# Reading a minibinder interface on a YdhG-like protein

The binder covers a patch of beta strands and neighbouring loops, with several exposed tyrosines, on a YdhG-like domain-containing protein from Lactobacillaceae. It is a helical minibinder of 74 residues.

Target sequence: MSPIPGYIAQAPAAQQAQLTAMYHLLQAALPDATEKMSYGMPAFYQDKPVAYFGATKHHLGFYPTSSPIVQFRTDLAAYPTSKGAVQFAYDQPLPEDLITAMVQFRLKEIQNNQ

Starting binder sequence: SAEEARERKRQALLRALRRLRRKTRRAKRRGNPQAALVLRLIDKLTKRLIREPAFAEAGTEAQIVIDYMQDLVD

Modelled complex:
């Protein structure tokens, strides 16, 4: 039983639509991942952490680990990014194909290092 | 050696957590509502880095948590 729906339900109402969209997107991209809470964030885990996301006051934080951020740097040009984080504004649609590509890249990376 | 590199990463993460704790205490005094949560997360991550040296080997998760906490207090 995933704890992530409960996390979303406790978020401010204005944030819930985008949190739900991110959640469903990650479920579709990572159908075999374990869903859990890690350090207060929704997390998708398949042998190793694949991706996290979390609500902040001003943006949805997406944490796909550092290597997808490097790999997709050009595609991420429109979004504030750091070594391990991407920021999505609550009032803009998520770049669904990009997020899917990033987490699938990370999953293949995990599988290839086995 | 790989063990020396891991220990340097662990110490760097612990230093980052000490800096973040100071920043978070200032944010708490200014009324940031997430500051208390962040202080608890800092304590949890610090304890894990001290008790489990191998956790620093997979430093990606520790860095992600630090980035999330920074976002909460910025």
């Amino acid at each position: 039983m995933s704890p992530i729906p409960g996390y979303i339900a406790q978020a401010p109402a204005a944030q819930q639509a985008q949190l739900t969209a991110m959640y469903h997107l990650l479920q579709a991209a990572l159908p075999d991942a374990t869903e859990k809470m890690s350090y207060g964030m929704p997390a998708f885990y398949q042998d190793k952490p694949v991706a996290y996301f979390g609500a902040t006051k001003h943006h949805l934080g997406f944490y796909p680990t550092s290597s997808p951020i490097v790999q997709f740097r050009t595609d991420l040009a429109a979004y504030p990014t750091s070594k391990g984080a991407v920021q999505f504004a609550y009032d803009q649609p998520l770049p669904e194909d990009l997020i899917t590509a990033m987490v699938q890249f990370r999953l293949k990376e995990i599988q290839n290092n086995q | 050696s790989a063990e020396e590199a891991r220990e340097r990463k662990r110490q760097a993460l612990l230093r980052a957590l000490r800096r973040l704790r100071r920043k978070t205490r200032r944010a708490k005094r200014r009324g940031n509502p997430q500051a208390a949560l962040v202080l608890r997360l800092i304590d949890k991550l610090t304890k894990r880095l001290i008790r489990e040296p191998a956790f620093a080997e997979a430093g990606t998760e520790a860095q992600i948590v630090i980035d999330y906490m920074q976002d909460l207090v910025d």

Nothing here is measured: both the structures and the outcomes are computed predictions. Each round mutates the baseline, meaning the best design so far, and is compared with it.

## 1. L to I at position 45

Changing L to I at position 45 leaves the ranking about the same. This residue in binder helix 2 rests against target Y39 with either side chain, suggesting that the ring accepts both aliphatic shapes. The baseline keeps L45.

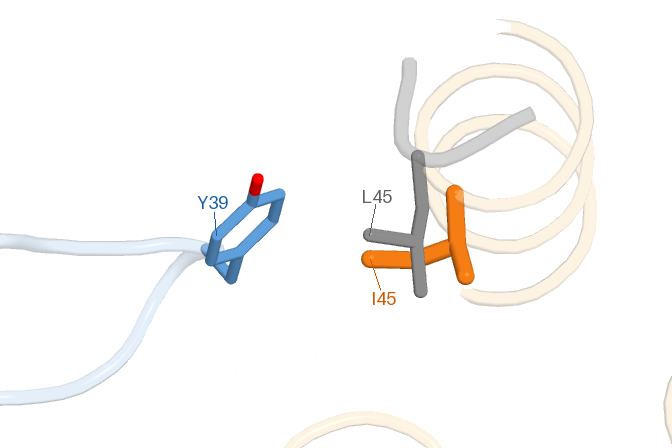
L (gray) to I (orange) at position 45, with target Y39 in blue. Only one of the repeated predictions is pictured each time, with dashes for its possible hydrogen bonds; a bond that most other predictions lack is treated as absent in the text.

## 2. K to L at position 44

With K to L at position 44, predicted binding is essentially unchanged. Binder K44, also in helix 2, lies against target Y39, while leucine makes no lasting contact. That lysine contact seems to contribute little, though K44 stays.

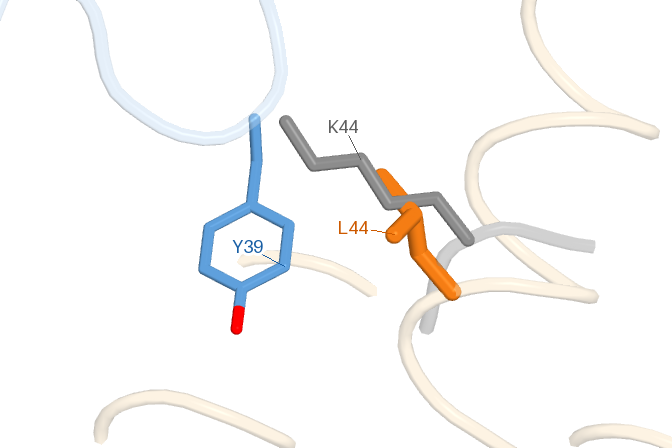
K to L at position 44, beside target Y39.

## 3. F to I at position 55

The mutation F to I at position 55 ranks level with the baseline. From binder helix 3, phenylalanine only grazes target Y39, so there is probably little to lose when isoleucine falls short of it. F55 is retained.

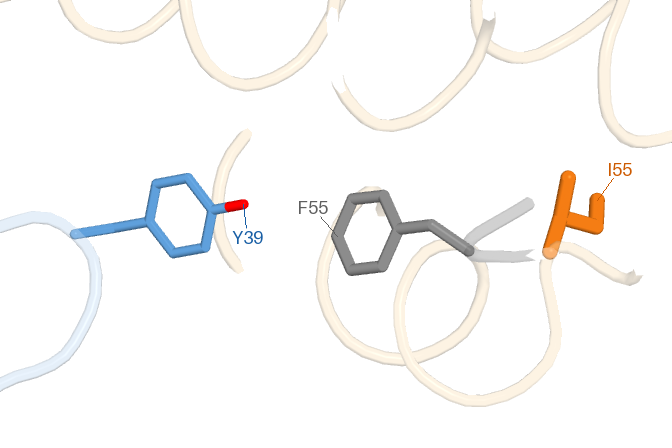
F to I at position 55, with target Y39.

## 4. Q to D at position 63

With Q to D at position 63, the design is predicted to bind more tightly and becomes the baseline. Neither side chain holds a contact with the target from this spot in helix 4. Elsewhere, binder D67 gains a hydrogen bond to target S82 and binder E61 meets target Y39, while binder T60 leaves target T65. The benefit may be indirect, since no local contact explains it.

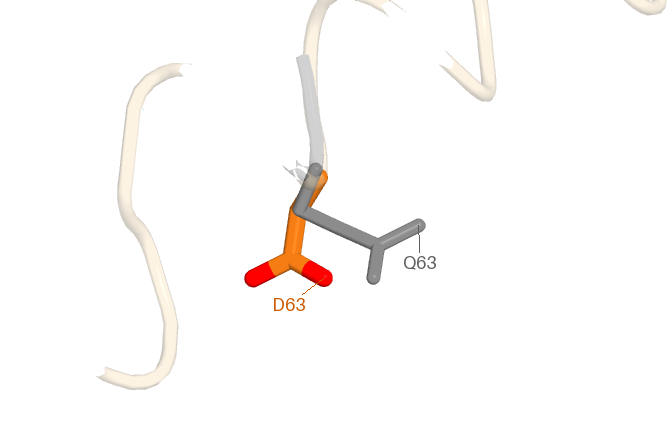
Q to D at position 63, with no target residue near enough to draw.

## 5. L to G at position 45, E to R at position 61

Combining L to G at position 45 with E to R at position 61 ranks lower, and both are dropped. Glycine gives up most of the contact with target Y39. In helix 4, binder E61 hydrogen bonds to target S38, Y45 and Y52, whereas arginine only leans on target P49. Binder R48 also loses its hydrogen bond to target Y39. Either mutation could be responsible.

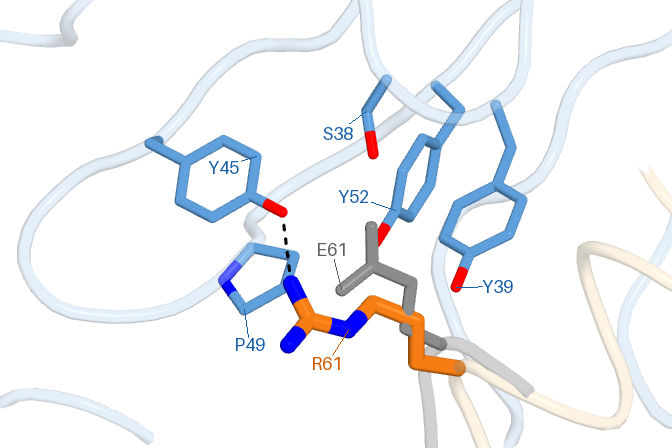
E to R at position 61, among target S38, Y39, Y45, P49 and Y52.

## 6. L to F at position 45, F to S at position 55

The design with L to F at position 45 and F to S at position 55 is predicted to bind more weakly. Binder F45 still meets target Y39, but S55 does not. Binder E61 loses its hydrogen bond to target S38 and its packing against target Y52, and a new salt bridge from binder D63 to target K83 apparently fails to compensate. Neither mutation is kept.

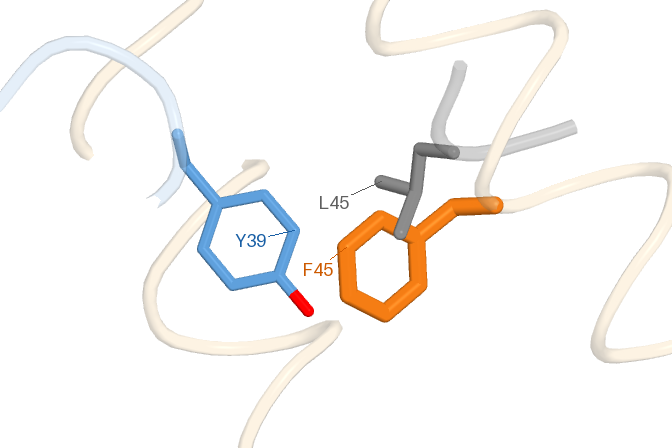
L to F at position 45, next to target Y39.

## 7. G to F at position 59

Going from G to F at position 59 makes no real difference to the ranking. This binder loop glycine sits just within reach of target T65 and S66. The added ring finds no stable partner on the target, and G59 remains.

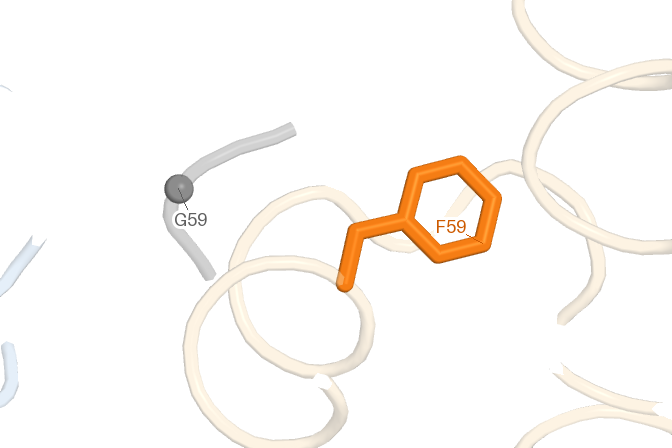
G to F at position 59, with the old binder overlaid on the new pose and no target residue close enough to show.

## 8. E to Y at position 61

On its own, E to Y at position 61 ranks lower and is discarded. Tyrosine contacts target P49, Y52 and T65 and hydrogen bonds to target R106, but glutamate's bonds to target S38, Y45 and Y52 disappear. So does the bond between binder D67 and target S82. The ring may be too bulky for helix 4 to sit well.

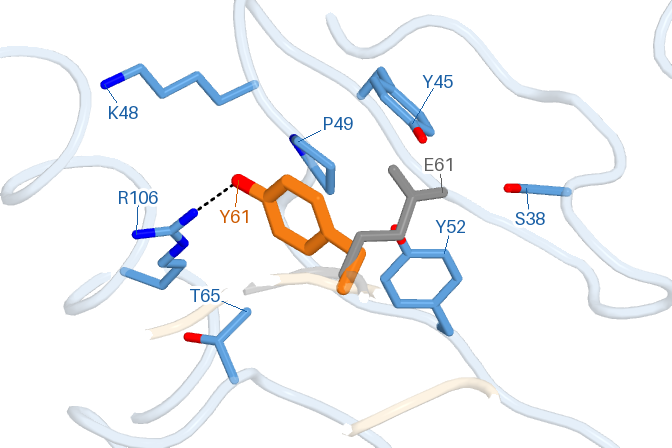
E to Y at position 61, with target residues including S38, Y45, P49, Y52, T65 and R106.

## 9. K to E at position 44, E to K at position 61, Y to F at position 68

Together, K to E at position 44, E to K at position 61 and Y to F at position 68 weaken predicted binding, so the baseline stands. Binder E44 still touches target Y39, and binder F68 keeps tyrosine's contacts with target M41, G54 and Y63. Binder K61 retains the hydrogen bonds to target S38 and Y45 but loses the one to Y52. That loss or the charge reversals might matter, but no cause is isolated.

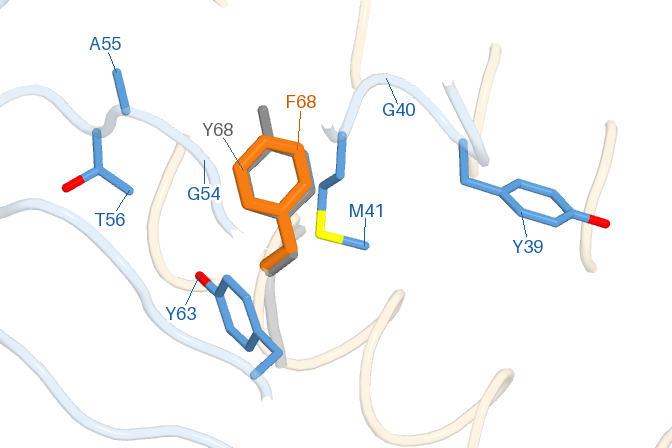
Y to F at position 68, with target residues including M41, G54 and Y63.

## 10. E to V at position 61

The variant with E to V at position 61 ranks about even and is not adopted. Valine cannot make glutamate's hydrogen bonds and only brushes target Y39, P49 and Y52. Those bonds therefore look dispensable, perhaps because they barely repay the cost of taking a carboxylate out of water. Size or positive charge may better explain the earlier setbacks here.

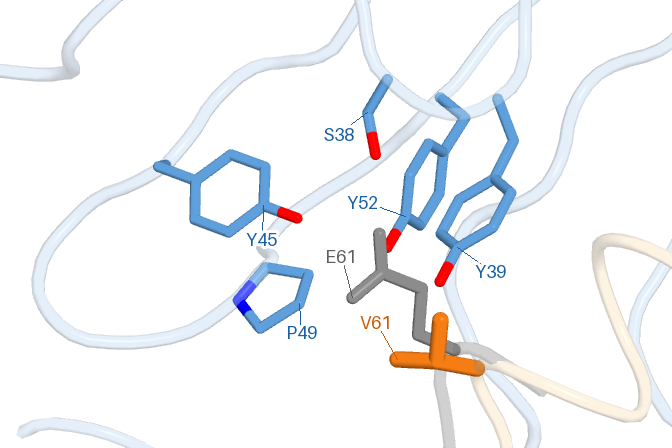
E to V at position 61, near target S38, Y39, Y45, P49 and Y52.

## 11. D to G at position 71

Mutating D to G at position 71 ranks higher and is carried forward. Near the end of binder helix 4, aspartate touches target T56 and hydrogen bonds to target H59, while glycine hardly reaches T56. Binder Y68 now contacts target T56, and binder D67 trades its bond to target S82 for packing against target Y63. Removing the side chain plausibly lets its neighbours settle closer.

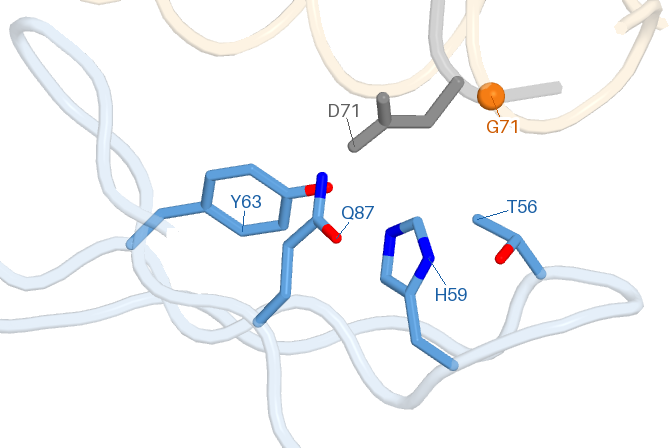
D to G at position 71, with target T56, H59, Y63 and Q87.

## 12. L to K at position 37

Predicted binding holds steady with L to K at position 37. Neither residue engages the target from this part of helix 2, which may be why a charge is tolerated. The baseline keeps L37.

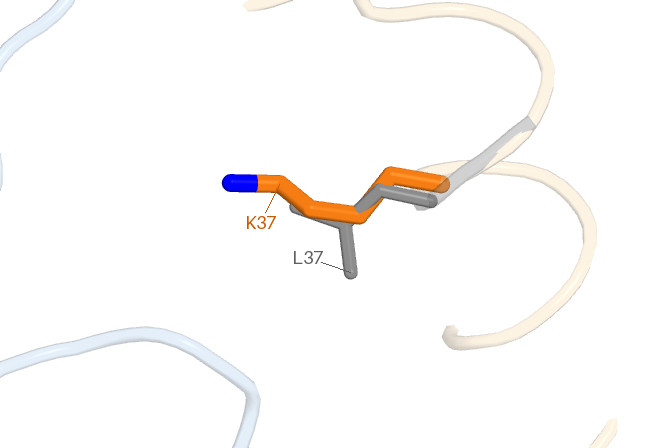
L to K at position 37, with no target residue in drawing range.

## 13. I to Y at position 64, L to F at position 72

Pairing I to Y at position 64 with L to F at position 72 ranks far lower, and both helix 4 mutations are rejected. Binder I64 nestles against target Y52, Y63 and T65. Tyrosine loses T65 and reaches target M41 and G84, while binder D67 comes off target Y63. Position 72 is marginal with either residue, so crowding at 64 is the likelier cause, though it is not tested alone.

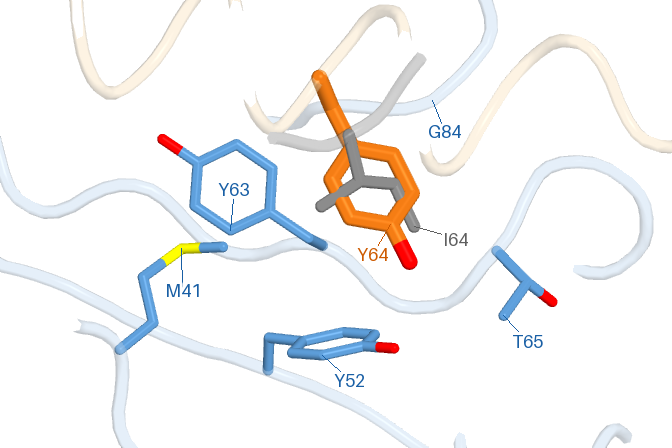
I to Y at position 64, among target M41, Y52, Y63, T65 and G84.

## 14. K to W at position 44

With K to W at position 44, the ranking hardly moves, and K44 stays. Tryptophan takes over the contact with target Y39, but binder L45 and R48 lose theirs. New hydrogen bonds, from binder E61 to target Y39 and from binder T60 to the target S66 backbone, may balance the losses.

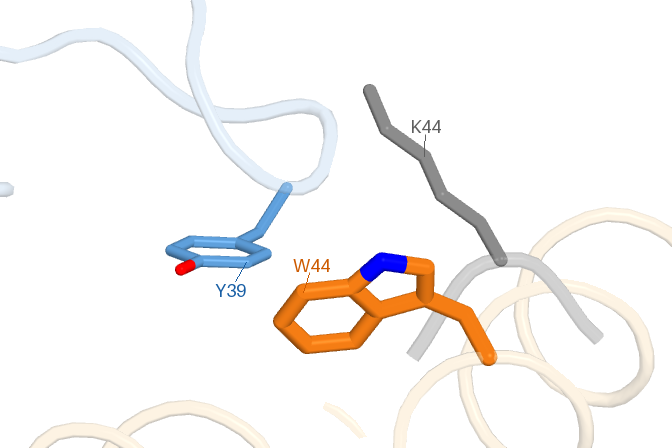
K to W at position 44, alongside target Y39.

## 15. L to F at position 41, R to L at position 48, Y to G at position 68

A design carrying L to F at position 41, R to L at position 48 and Y to G at position 68 is predicted to bind far more weakly and is dropped. In the baseline, binder L41 and R48 hold target Y39, and binder Y68 covers target M41, G54, T56 and Y63. The mutant cannot be placed reliably, so its contacts are unknown. Swapping a large ring for glycine is a plausible culprit, but all three mutations alter the interface.

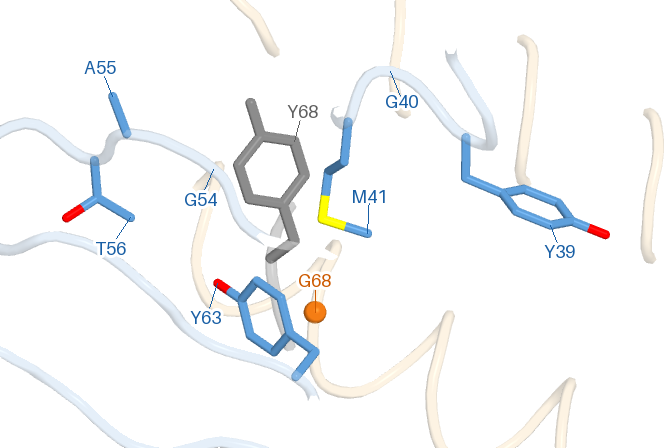
Y to G at position 68, with target residues including M41, G54, T56 and Y63.

## 16. E to T at position 61, V to A at position 65

The combination of E to T at position 61 and V to A at position 65 ranks higher and becomes the baseline. By this stage binder E61 only rests against target Y52. Threonine keeps that contact, adds a hydrogen bond to it and reaches target Y39, which position 65 still touches as alanine.

Binder L41, F55 and I64 also gain contacts with target G40, Y39 and M41, respectively. Two smaller side chains on helix 4 may allow a closer fit, although their contributions cannot be separated.

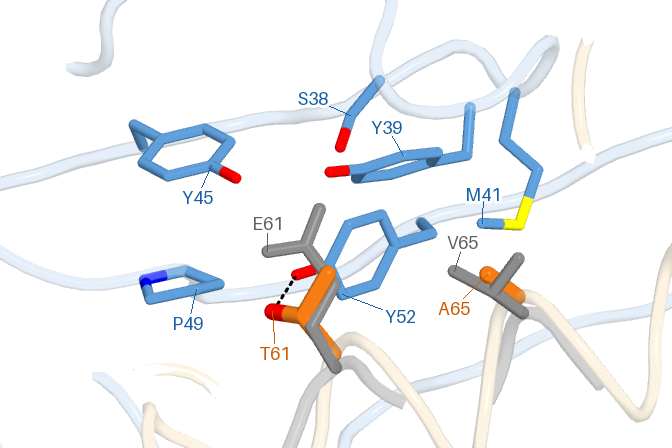
E to T at position 61 and V to A at position 65, with target residues including Y39, M41 and Y52.

## 17. K to L at position 9, L to Q at position 13, G to E at position 59

With K to L at position 9, L to Q at position 13 and G to E at position 59, the binder is predicted to bind more tightly, and all three are kept. In helix 1, neither original residue engages the target; L9 just skims target K83, and Q13 stays clear.

Where loop G59 hardly reaches target T65, glutamate lies against target K48 and P49 and forms salt bridges with K48 and R106. Binder T60 gains a hydrogen bond to target S66, while binder R48 loses its own to target Y39. Charge pairing is the most visible explanation, but the helix 1 mutations may contribute.

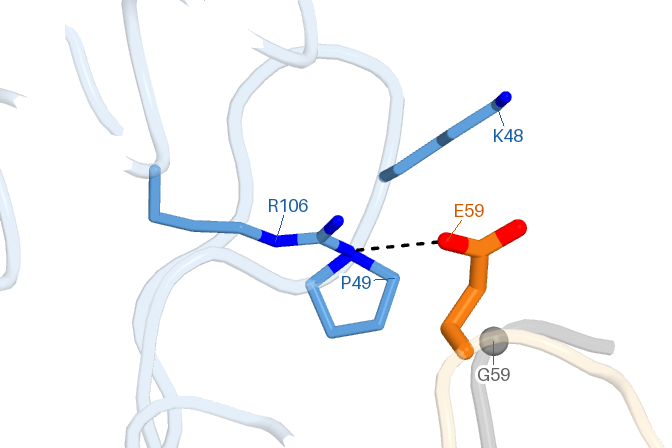
G to E at position 59, with target K48, P49 and R106.

## 18. Y to F at position 68

Alone, Y to F at position 68 ranks about the same, so Y68 stays. Phenylalanine loses the hydrogen bond to target Y7 but still covers target G40, M41, G54, T56 and Y63. The ring appears to matter more than the hydroxyl.

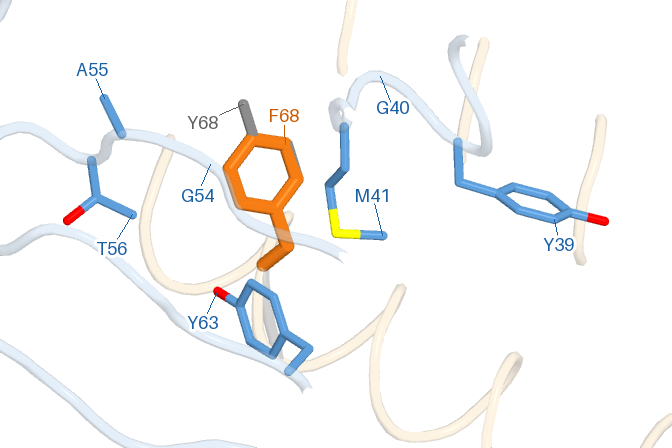
Y to F at position 68, with target residues including G40, M41, G54, T56 and Y63.

## 19. L to Y at position 45, Y to W at position 68

Introducing L to Y at position 45 and Y to W at position 68 sends the design far lower in rank, and neither is kept. Binder position 45 still meets target Y39, and tryptophan keeps most of the old ring's contacts but loses target T56 and Y7. Binder R48 regains its bond to target Y39, yet binder F55 leaves that ring and binder E59 stops packing against target K48 and P49. Extra bulk at either site may shift the binder.

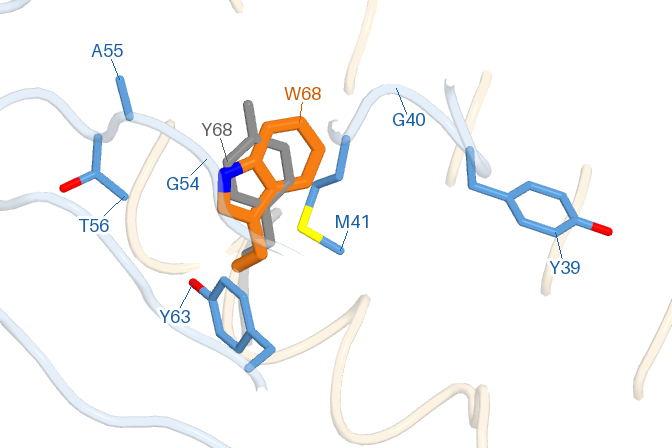
Y to W at position 68, with target residues including G40, M41, G54, T56 and Y63.

## The resulting design and what the target wants

The best design comes from round 17 and ranks far higher than the start. Its changed residues are L9, Q13, E59, T61, D63, A65 and G71.

Final binder sequence: SAEEARERLRQAQLRALRRLRRKTRRAKRRGNPQAALVLRLIDKLTKRLIREPAFAEAETTADIAIDYMQGLVD

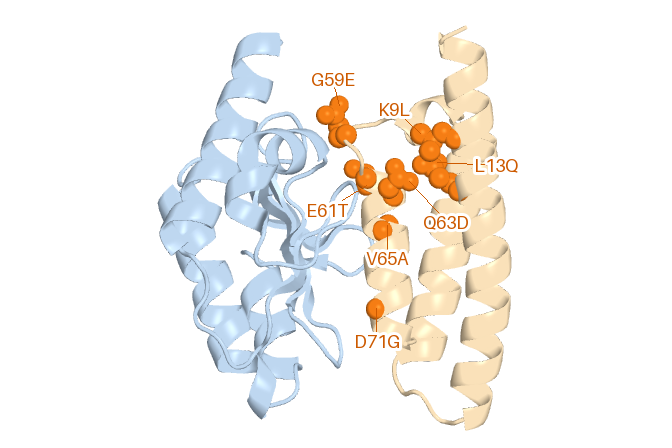
The whole final complex, with the target in pale blue, the binder in pale orange and side chains that differ from the start as orange spheres.

The predictions favor a hydrophobic centre on binder helix 4, with I64 against target M41, Y52 and Y63, and tyrosine or phenylalanine at 68 over target G54 and its neighbours. Binder L41, K44, L45 and F55 surround target Y39. Leucine or isoleucine suits 45, and 44 is tolerant.

Around that centre, they favor small residues: threonine at 61 together with alanine at 65, and glycine at 71. At the rim they favor acids, with binder E59 facing target K48 and R106 and binder D63 facing target K83.

The main thing to avoid is added bulk in the centre. Tyrosine at 61 ranks lower by itself. Long basic residues at 61, tyrosine at 64, glycine or aromatics at 45, and glycine or tryptophan at 68 also appear in lower-ranked designs, though only alongside other mutations.